Design review of a minibinder against an actinomycete SCP orthologue domain protein

The target was a bacterial SCP orthologue domain-containing protein from Actinomycetes.

Target sequence, possibly a single domain: MARRRIDPADGTLALAAWRRDPTGVGRKTLATAVRFTLEELGERAPGNSVEVRVPPFGVTQCIPGPRHTRGTPPNVVETDPATWLALATAGTTWERAMADGAIDASGTRADLGAVLPLFSGA

Starting minibinder, 70 residues: GDPLLENLADDQHEWLEPDGAEEFFRGFTPREQRRWSREILEELEWIVEETGNRELERRYRAARRRWRRR

Predicted structure:
Amino acid sequence: MARRRIDPADGTLALAAWRRDPTGVGRKTLATAVRFTLEELGERAPGNSVEVRVPPFGVTQCIPGPRHTRGTPPNVVETDPATWLALATAGTTWERAMADGAIDASGTRADLGAVLPLFSGA
Amino acid sequence: GDPLLENLADDQHEWLEPDGAEEFFRGFTPREQRRWSREILEELEWIVEETGNRELERRYRAARRRWRRR
Repeated sequence: MARRRIDPADGTLALAAWRRDPTGVGRKTLATAVRFTLEELGERAPGNSVEVRVPPFGVTQCIPGPRHTRGTPPNVVETDPATWLALATAGTTWERAMADGAIDASGTRADLGAVLPLFSGA
Repeated sequence: GDPLLENLADDQHEWLEPDGAEEFFRGFTPREQRRWSREILEELEWIVEETGNRELERRYRAARRRWRRR
């Protein structure tokens, strides 16, 4: 897991701006919010068993368990930025986003439902 | 400059530079790597245009050359 690169004050402000206007924030705000929330995931649920990808802004690993030291990790989750931020902030649930086809999950343990949302006090 | 955008770009450049790319793309299929590298380059181009940062521009052009044929 990489060390935190987003100042929490910047990340918190970006996430708040995204919550107020999810389709209208600029690319800087979106990128900052995605990076901050991925860093939070890795800090709250440290591990290498699941890789979470949000193109093009970031990738993190999380959740304890076996990891693949070569080749594709056994558990991969990929979403677009809006879906990821909605998951992180309780705007949708894991189950709803999966049912909507908004999550590309591969592997038997590619399920973040137990660790989301990251920020429920909005 | 814009320190936040420059910080974001620095990370994305690291992912496209030889040593960083080896680590970042570990486990990606070739198709995934081509898609991600294209999208990262597009974001970097936007940041270079937004900041006017000459060092980021040089890094972006070098990354574009390295990844153009992949």

All structures and binding effects here are computed estimates that would need confirming by experiment.

The first step was L8A, in the binder's first helix, where the leucine rested against target R35. For the binder in complex with the target, this was predicted to be a strongly affinity-reducing change. The variant could not be placed reliably on the target, perhaps because alanine left unfilled a space that helped seat the helix. The starting design remained the current lead.

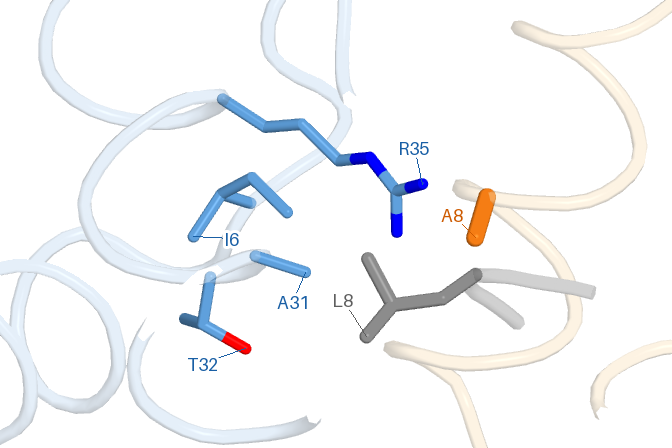
L8A beside target I6, A31, T32 and R35, with the old side chain in gray, the new one in orange and target residues in blue. Throughout, dashed lines are the polar contacts of just the one model drawn; the text goes by what most predictions agree on, which may be fewer bonds.

Next came E43F in helix 3, where the glutamate formed a salt bridge with target R27 and lay against target F57. The binder with E43F was a far stronger predicted hit than the current lead. The phenylalanine met target A31 and F57, while the salt bridge disappeared and binder L8 eased away from target R35. This patch probably suited a nonpolar ring better than a charge. E43F was carried forward.

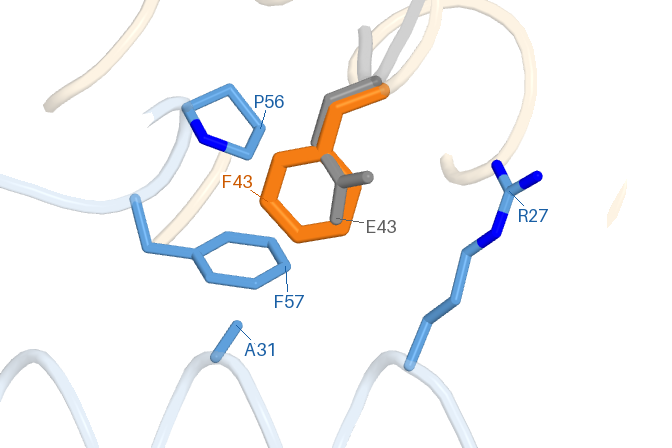
E43F with target R27, A31, P56 and F57.

F43I then replaced the ring that touched target A31 and F57. This variant was expected to show much weaker binding than the current lead. Isoleucine reached target R27, P56 and F57, and binder L8 regained target R35, but binder L4 lost target T32 and binder W15 lost target R35. Hydrophobicity alone seemed insufficient, and the branched side chain may have shifted how helix 1 sat. F43 stayed.

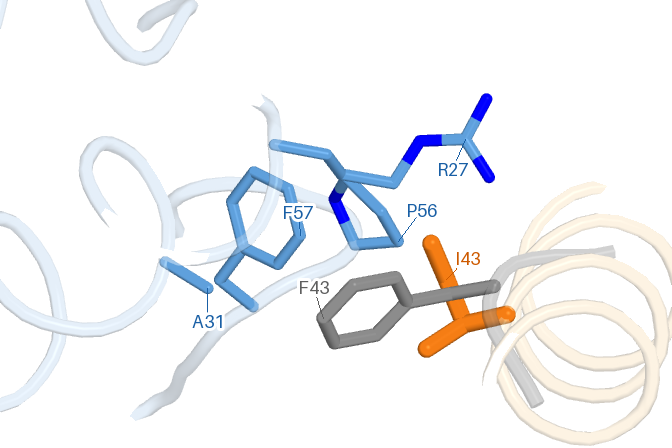
F43I with target R27, A31, P56 and F57.

Q12H changed a helix 1 glutamine that hydrogen-bonded to the backbone of target P56. Once it was introduced, the binder became neither tighter nor weaker in the prediction. Histidine kept the hydrogen bond and added contact with target F57, which apparently offered little by itself. The mutation was not adopted at this step.

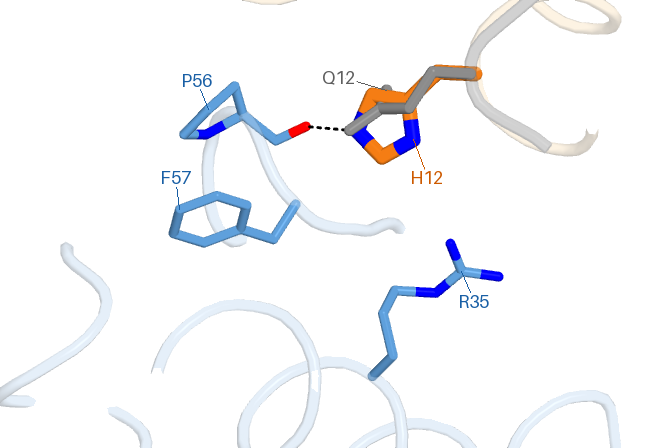
Q12H with target R35, P56 and F57.

E55D shortened a helix 4 residue that had no lasting contact with the target. In silico, it left affinity about the same. The aspartate also stayed clear of the target, a likely reason for the neutral result, although binder R26 picked up a contact with target R70. The current lead was unchanged.

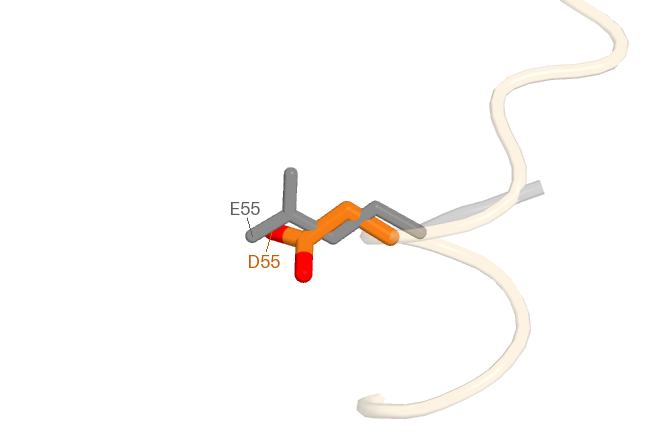
E55D, with no target residue near enough to draw.

W46Q replaced a helix 3 tryptophan that lay against target R27 and K28. In the modelled complex, this was a strongly affinity-reducing change. Glutamine touched and hydrogen-bonded to R27 but no longer reached K28. The broad indole ring probably covered the aliphatic stems of both basic residues in a way a hydrogen bond could not replace. W46 was retained.

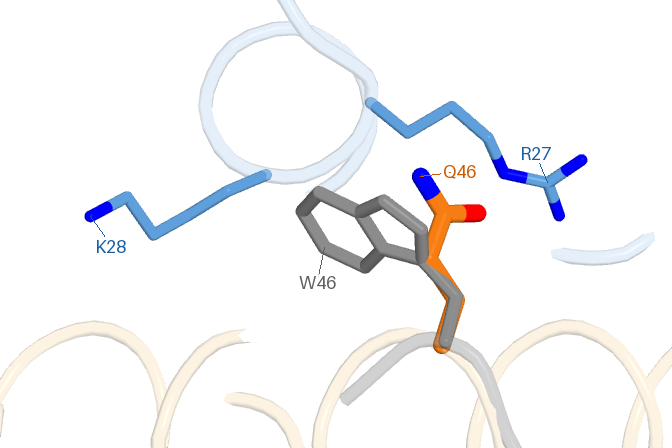
W46Q with target R27 and K28.

L4N altered a helix 1 leucine nestled among target D10, K28 and T32. The binder with L4N was a far weaker predicted hit than the current lead. Asparagine made only a hydrogen bond to D10. Binder D2 gained packing against target K28 and binder L8 against target R35, while binder W15 lost its contact with that arginine. The loss of leucine's nonpolar surface probably outweighed the gains, and the mutation was dropped.

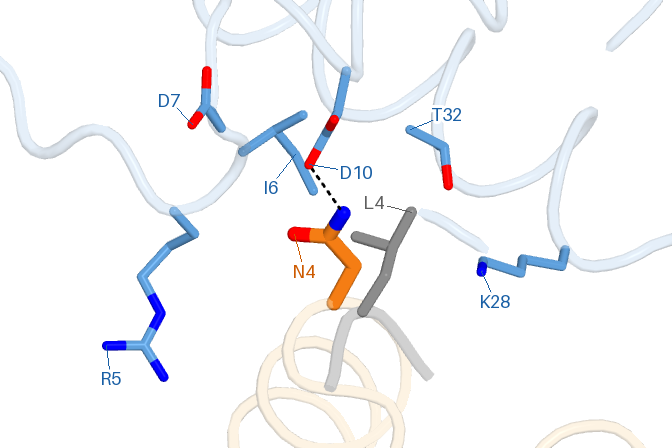
L4N with target R5, I6, D7, D10, K28 and T32.

L4S put serine in place of the same leucine, next to target D10, K28 and T32. The variant was expected to bind more weakly than the current lead. Serine hydrogen-bonded to K28, binder W36 gained a hydrogen bond to target E78, and binder W15 again lost target R35. The penalty was smaller than with asparagine, but neither polar residue seemed able to replace the leucine's packing, so L4 stayed.

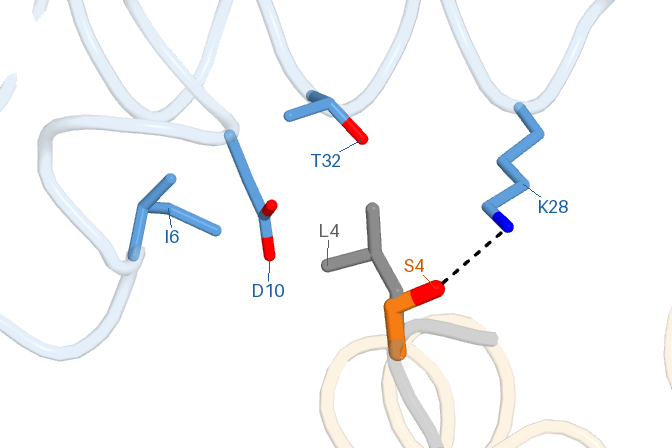
L4S with target I6, D10, K28 and T32.

L8V revisited a leucine that by now only grazed target I6, A31, T32 and R35. With valine introduced, the design became a much weaker binder in the prediction and was set aside. No dependable bound arrangement emerged. Together with L8A, this suggested that leucine's length or shape mattered more than its light contacts implied.

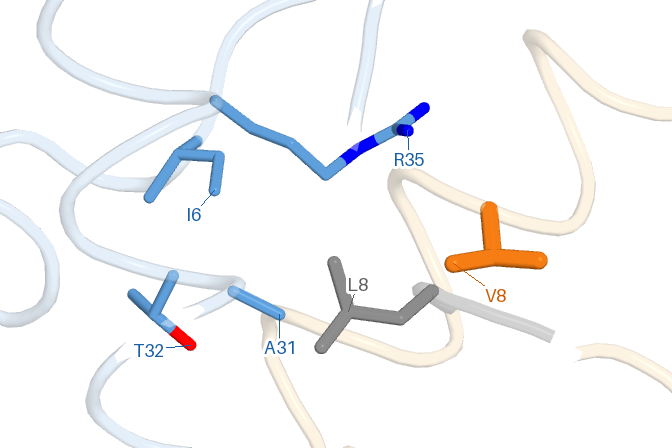
L8V with target I6, A31, T32 and R35.

E32Q removed the charge from a helix 3 glutamate that formed a salt bridge with target R53. In silico, it lowered affinity sharply. The binder's position on the target became uncertain. Because glutamine is nearly the same size as glutamate, the missing charge was the likeliest cause. E32 was kept.

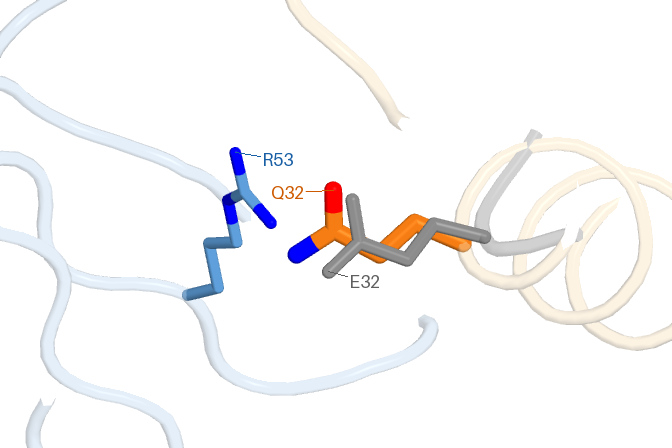
E32Q, laid onto the earlier design's pose, with target R53.

L4N and L5T came together in helix 1, where L4 touched target D10, K28 and T32, and L5 also leaned on K28. The pair was predicted to be a strongly affinity-reducing change and was discarded. The complex was too uncertain for contacts to be read. L4N had been very costly alone, so the effect of L5T could not be separated.

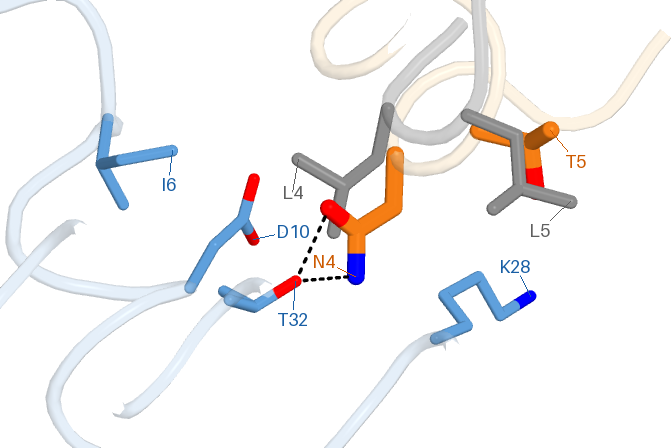
L4N and L5T with target I6, D10, K28 and T32.

The next step combined Q12H with E39A. Binder Q12 hydrogen-bonded to the backbone of target P56, and binder E39, in helix 3, brushed target P55 and P56. The binder with both mutations was a stronger predicted hit and became the current lead. H12 kept the backbone bond and lay against target F57, A39 only skimmed P56, and binder W36 gained a hydrogen bond to target E78. Since Q12H alone had been neutral, the gain pointed to E39A, either by itself or in concert with the histidine. Removing an unpaired charge beside the prolines may have helped.

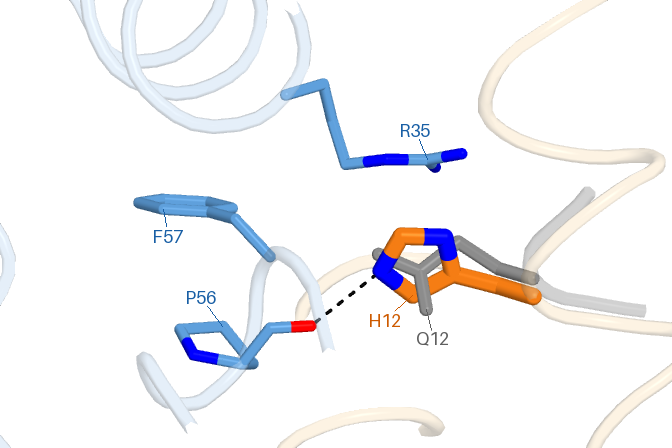
Q12H with target R35, P56 and F57.

L8I was paired with F28E. Binder L8 lightly touched target I6, A31, T32 and R35, while F28, in the loop between helices 2 and 3, rested on target R53. The variant was expected to show far weaker binding than the current lead and was not kept. It had no reliable placement on the target, and either the reshaped side chain at position 8 or the lost ring could have been responsible.

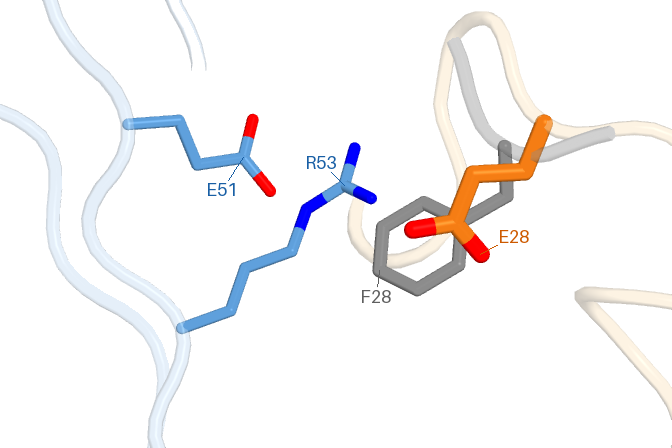
F28E, laid onto the earlier design's pose, with target E51 and R53.

F28Y added a hydroxyl to that ring against target R53. Once it was introduced, the modelled binder became much weaker. Tyrosine still lay against R53, but binder W36 lost its hydrogen bond to target E78. The hydroxyl may have been hard to accommodate, though the contacts did not fully explain so large a drop. F28 stayed.

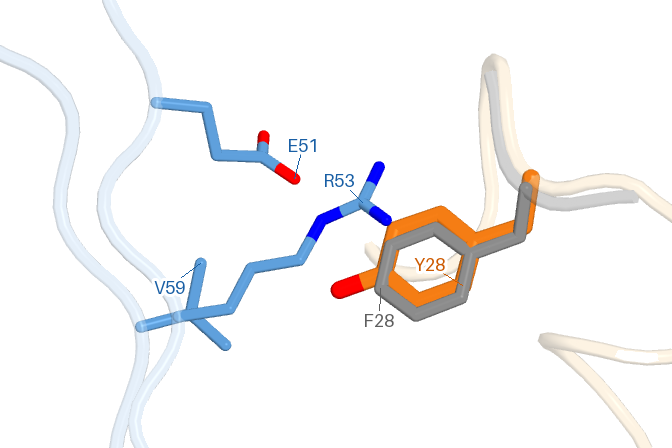
F28Y with target E51, R53 and V59.

N53D changed a binder loop residue that made no persistent contact with the target. In silico, affinity was essentially unaltered. The aspartate found no partner either, so its charge was probably too remote to matter. The mutation was not carried forward.

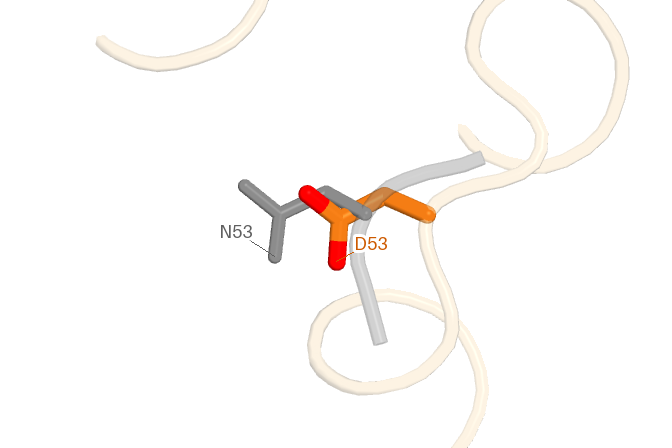
N53D, with no target residue near enough to draw.

F28E was then combined with R35M. Binder F28 lay on target R53, and binder R35, in helix 3, formed a salt bridge with target E78. For the computed complex, this was a strongly affinity-reducing change, and the current lead stood. No trustworthy binding mode remained. Losing both the ring and the charge plausibly unseated this side of the interface, but their shares were unknown.

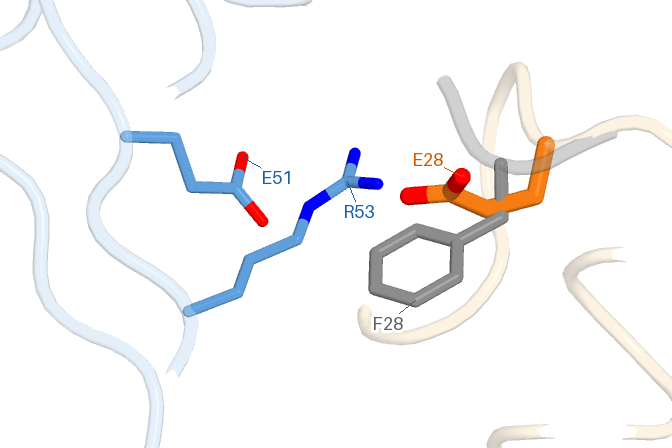
F28E, overlaid on the earlier design's pose, beside target E51 and R53.

W15I and G27E followed. W15, in helix 1, covered target R35, F57 and G58, while the loop glycine just reached target R53 and T72. The binder with this pair was a far weaker predicted hit than the current lead and was dropped. I15 made no stable contact. E27 hydrogen-bonded through its backbone to target R53, also hydrogen-bonded to target H68, and touched H68 and P74. Binder L8 gained contacts with target A31 and R35, but binder H12 lost target F57, binder W36 lost target R53 and V54, and binder D11 came near the like charge of target E39. The binder appeared to have shifted at the expense of its aromatic contacts, though neither mutation was tested alone.

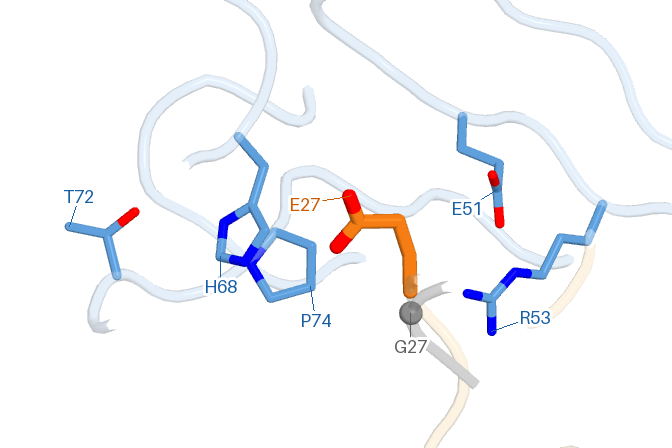
G27E with target E51, R53, H68, T72 and P74.

F28D and F43I replaced the binder's loop ring on target R53 and its helix 3 ring on target A31 and F57. The variant was expected to bind far more weakly than the current lead. D28 formed a salt bridge with R53 while binder E32 lost its own, suggesting that the acids competed. I43 touched target P56 and F57, and binder W15 gained target V59, but binder W36 lost target V54 and P56. F43I had already been costly alone, so the aspartate's share was unclear. Neither was kept.

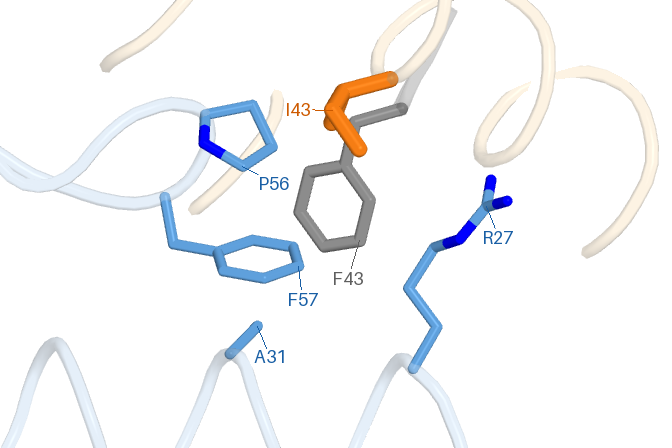
F43I with target R27, A31, P56 and F57.

H13L changed a helix 1 histidine with no sustained target contact. Once it was introduced, the design became a tighter binder in the prediction, and the mutation was kept. Leucine did not engage the target either, so contacts did not explain the gain. Its greater helix propensity may have steadied the helix carrying binder D11, H12 and W15.

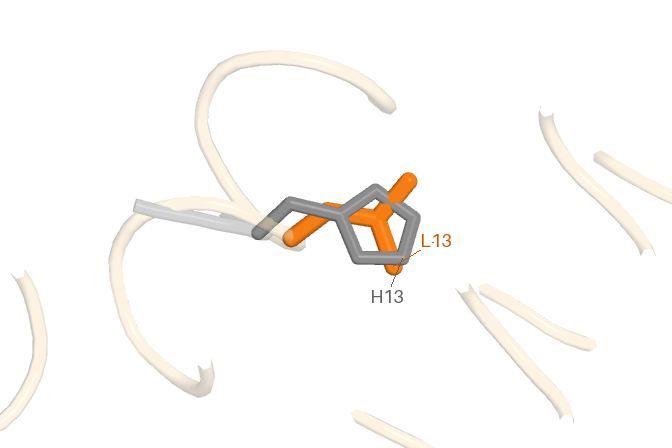
H13L, with no target residue near enough to draw.

The best design overall carried Q12H, H13L, E39A and E43F. It was predicted to bind far better than the starting design, and its interface was modelled with confidence.

Final sequence: GDPLLENLADDHLEWLEPDGAEEFFRGFTPREQRRWSRAILEFLEWIVEETGNRELERRYRAARRRWRRR

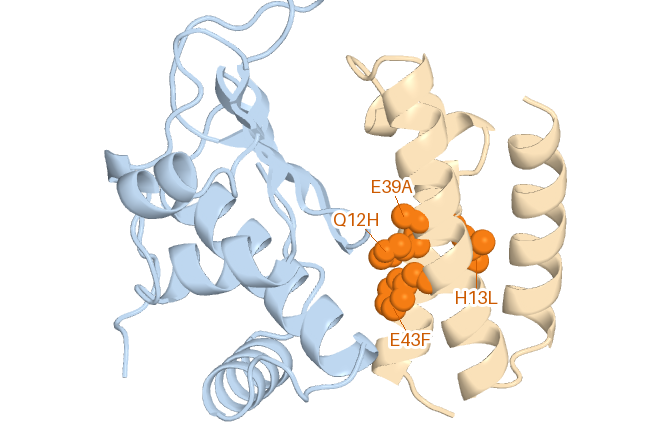
The final complex, with the target in pale blue, the binder in pale orange and side chains that differ from the start as orange spheres.

The predictions favored a binder that covered the target's stretch from R53 to V59 with aromatic side chains. Binder W36 lay across target R53 to P56 and V59, F28 on target R53, F24 on target V59, W15 on target R35, F57 and G58, and F43 on target A31 and F57. Binder H12 hydrogen-bonded to the backbone of target P56, as glutamine also had. Around target R27, K28 and T32, the preference was for bulky nonpolar residues, with tryptophan at binder position 46 and leucine at 4 and 8, alongside L5. Salt bridges joined binder E32 to target R53, binder R35 to target E78, binder D2 to target K28, and binder D11 to target R5 and R35. Of these, only E32 was tested alone, and it appeared to need its charge. The roles of binder F24 and W36 rested on modelled contacts only.

The predictions also favored alanine at binder position 39, in company with H12, and leucine at 13, and were indifferent to conservative changes at 53 and 55. They disfavored small polar residues at 4, alanine or valine at 8, tyrosine at 28, glutamine at 32 or 46, and isoleucine at 43, as well as every combination that removed W15 or put an acid at 28. Wherever a new hydrogen bond or salt bridge came at the cost of a well-fitted nonpolar side chain, predicted binding fell.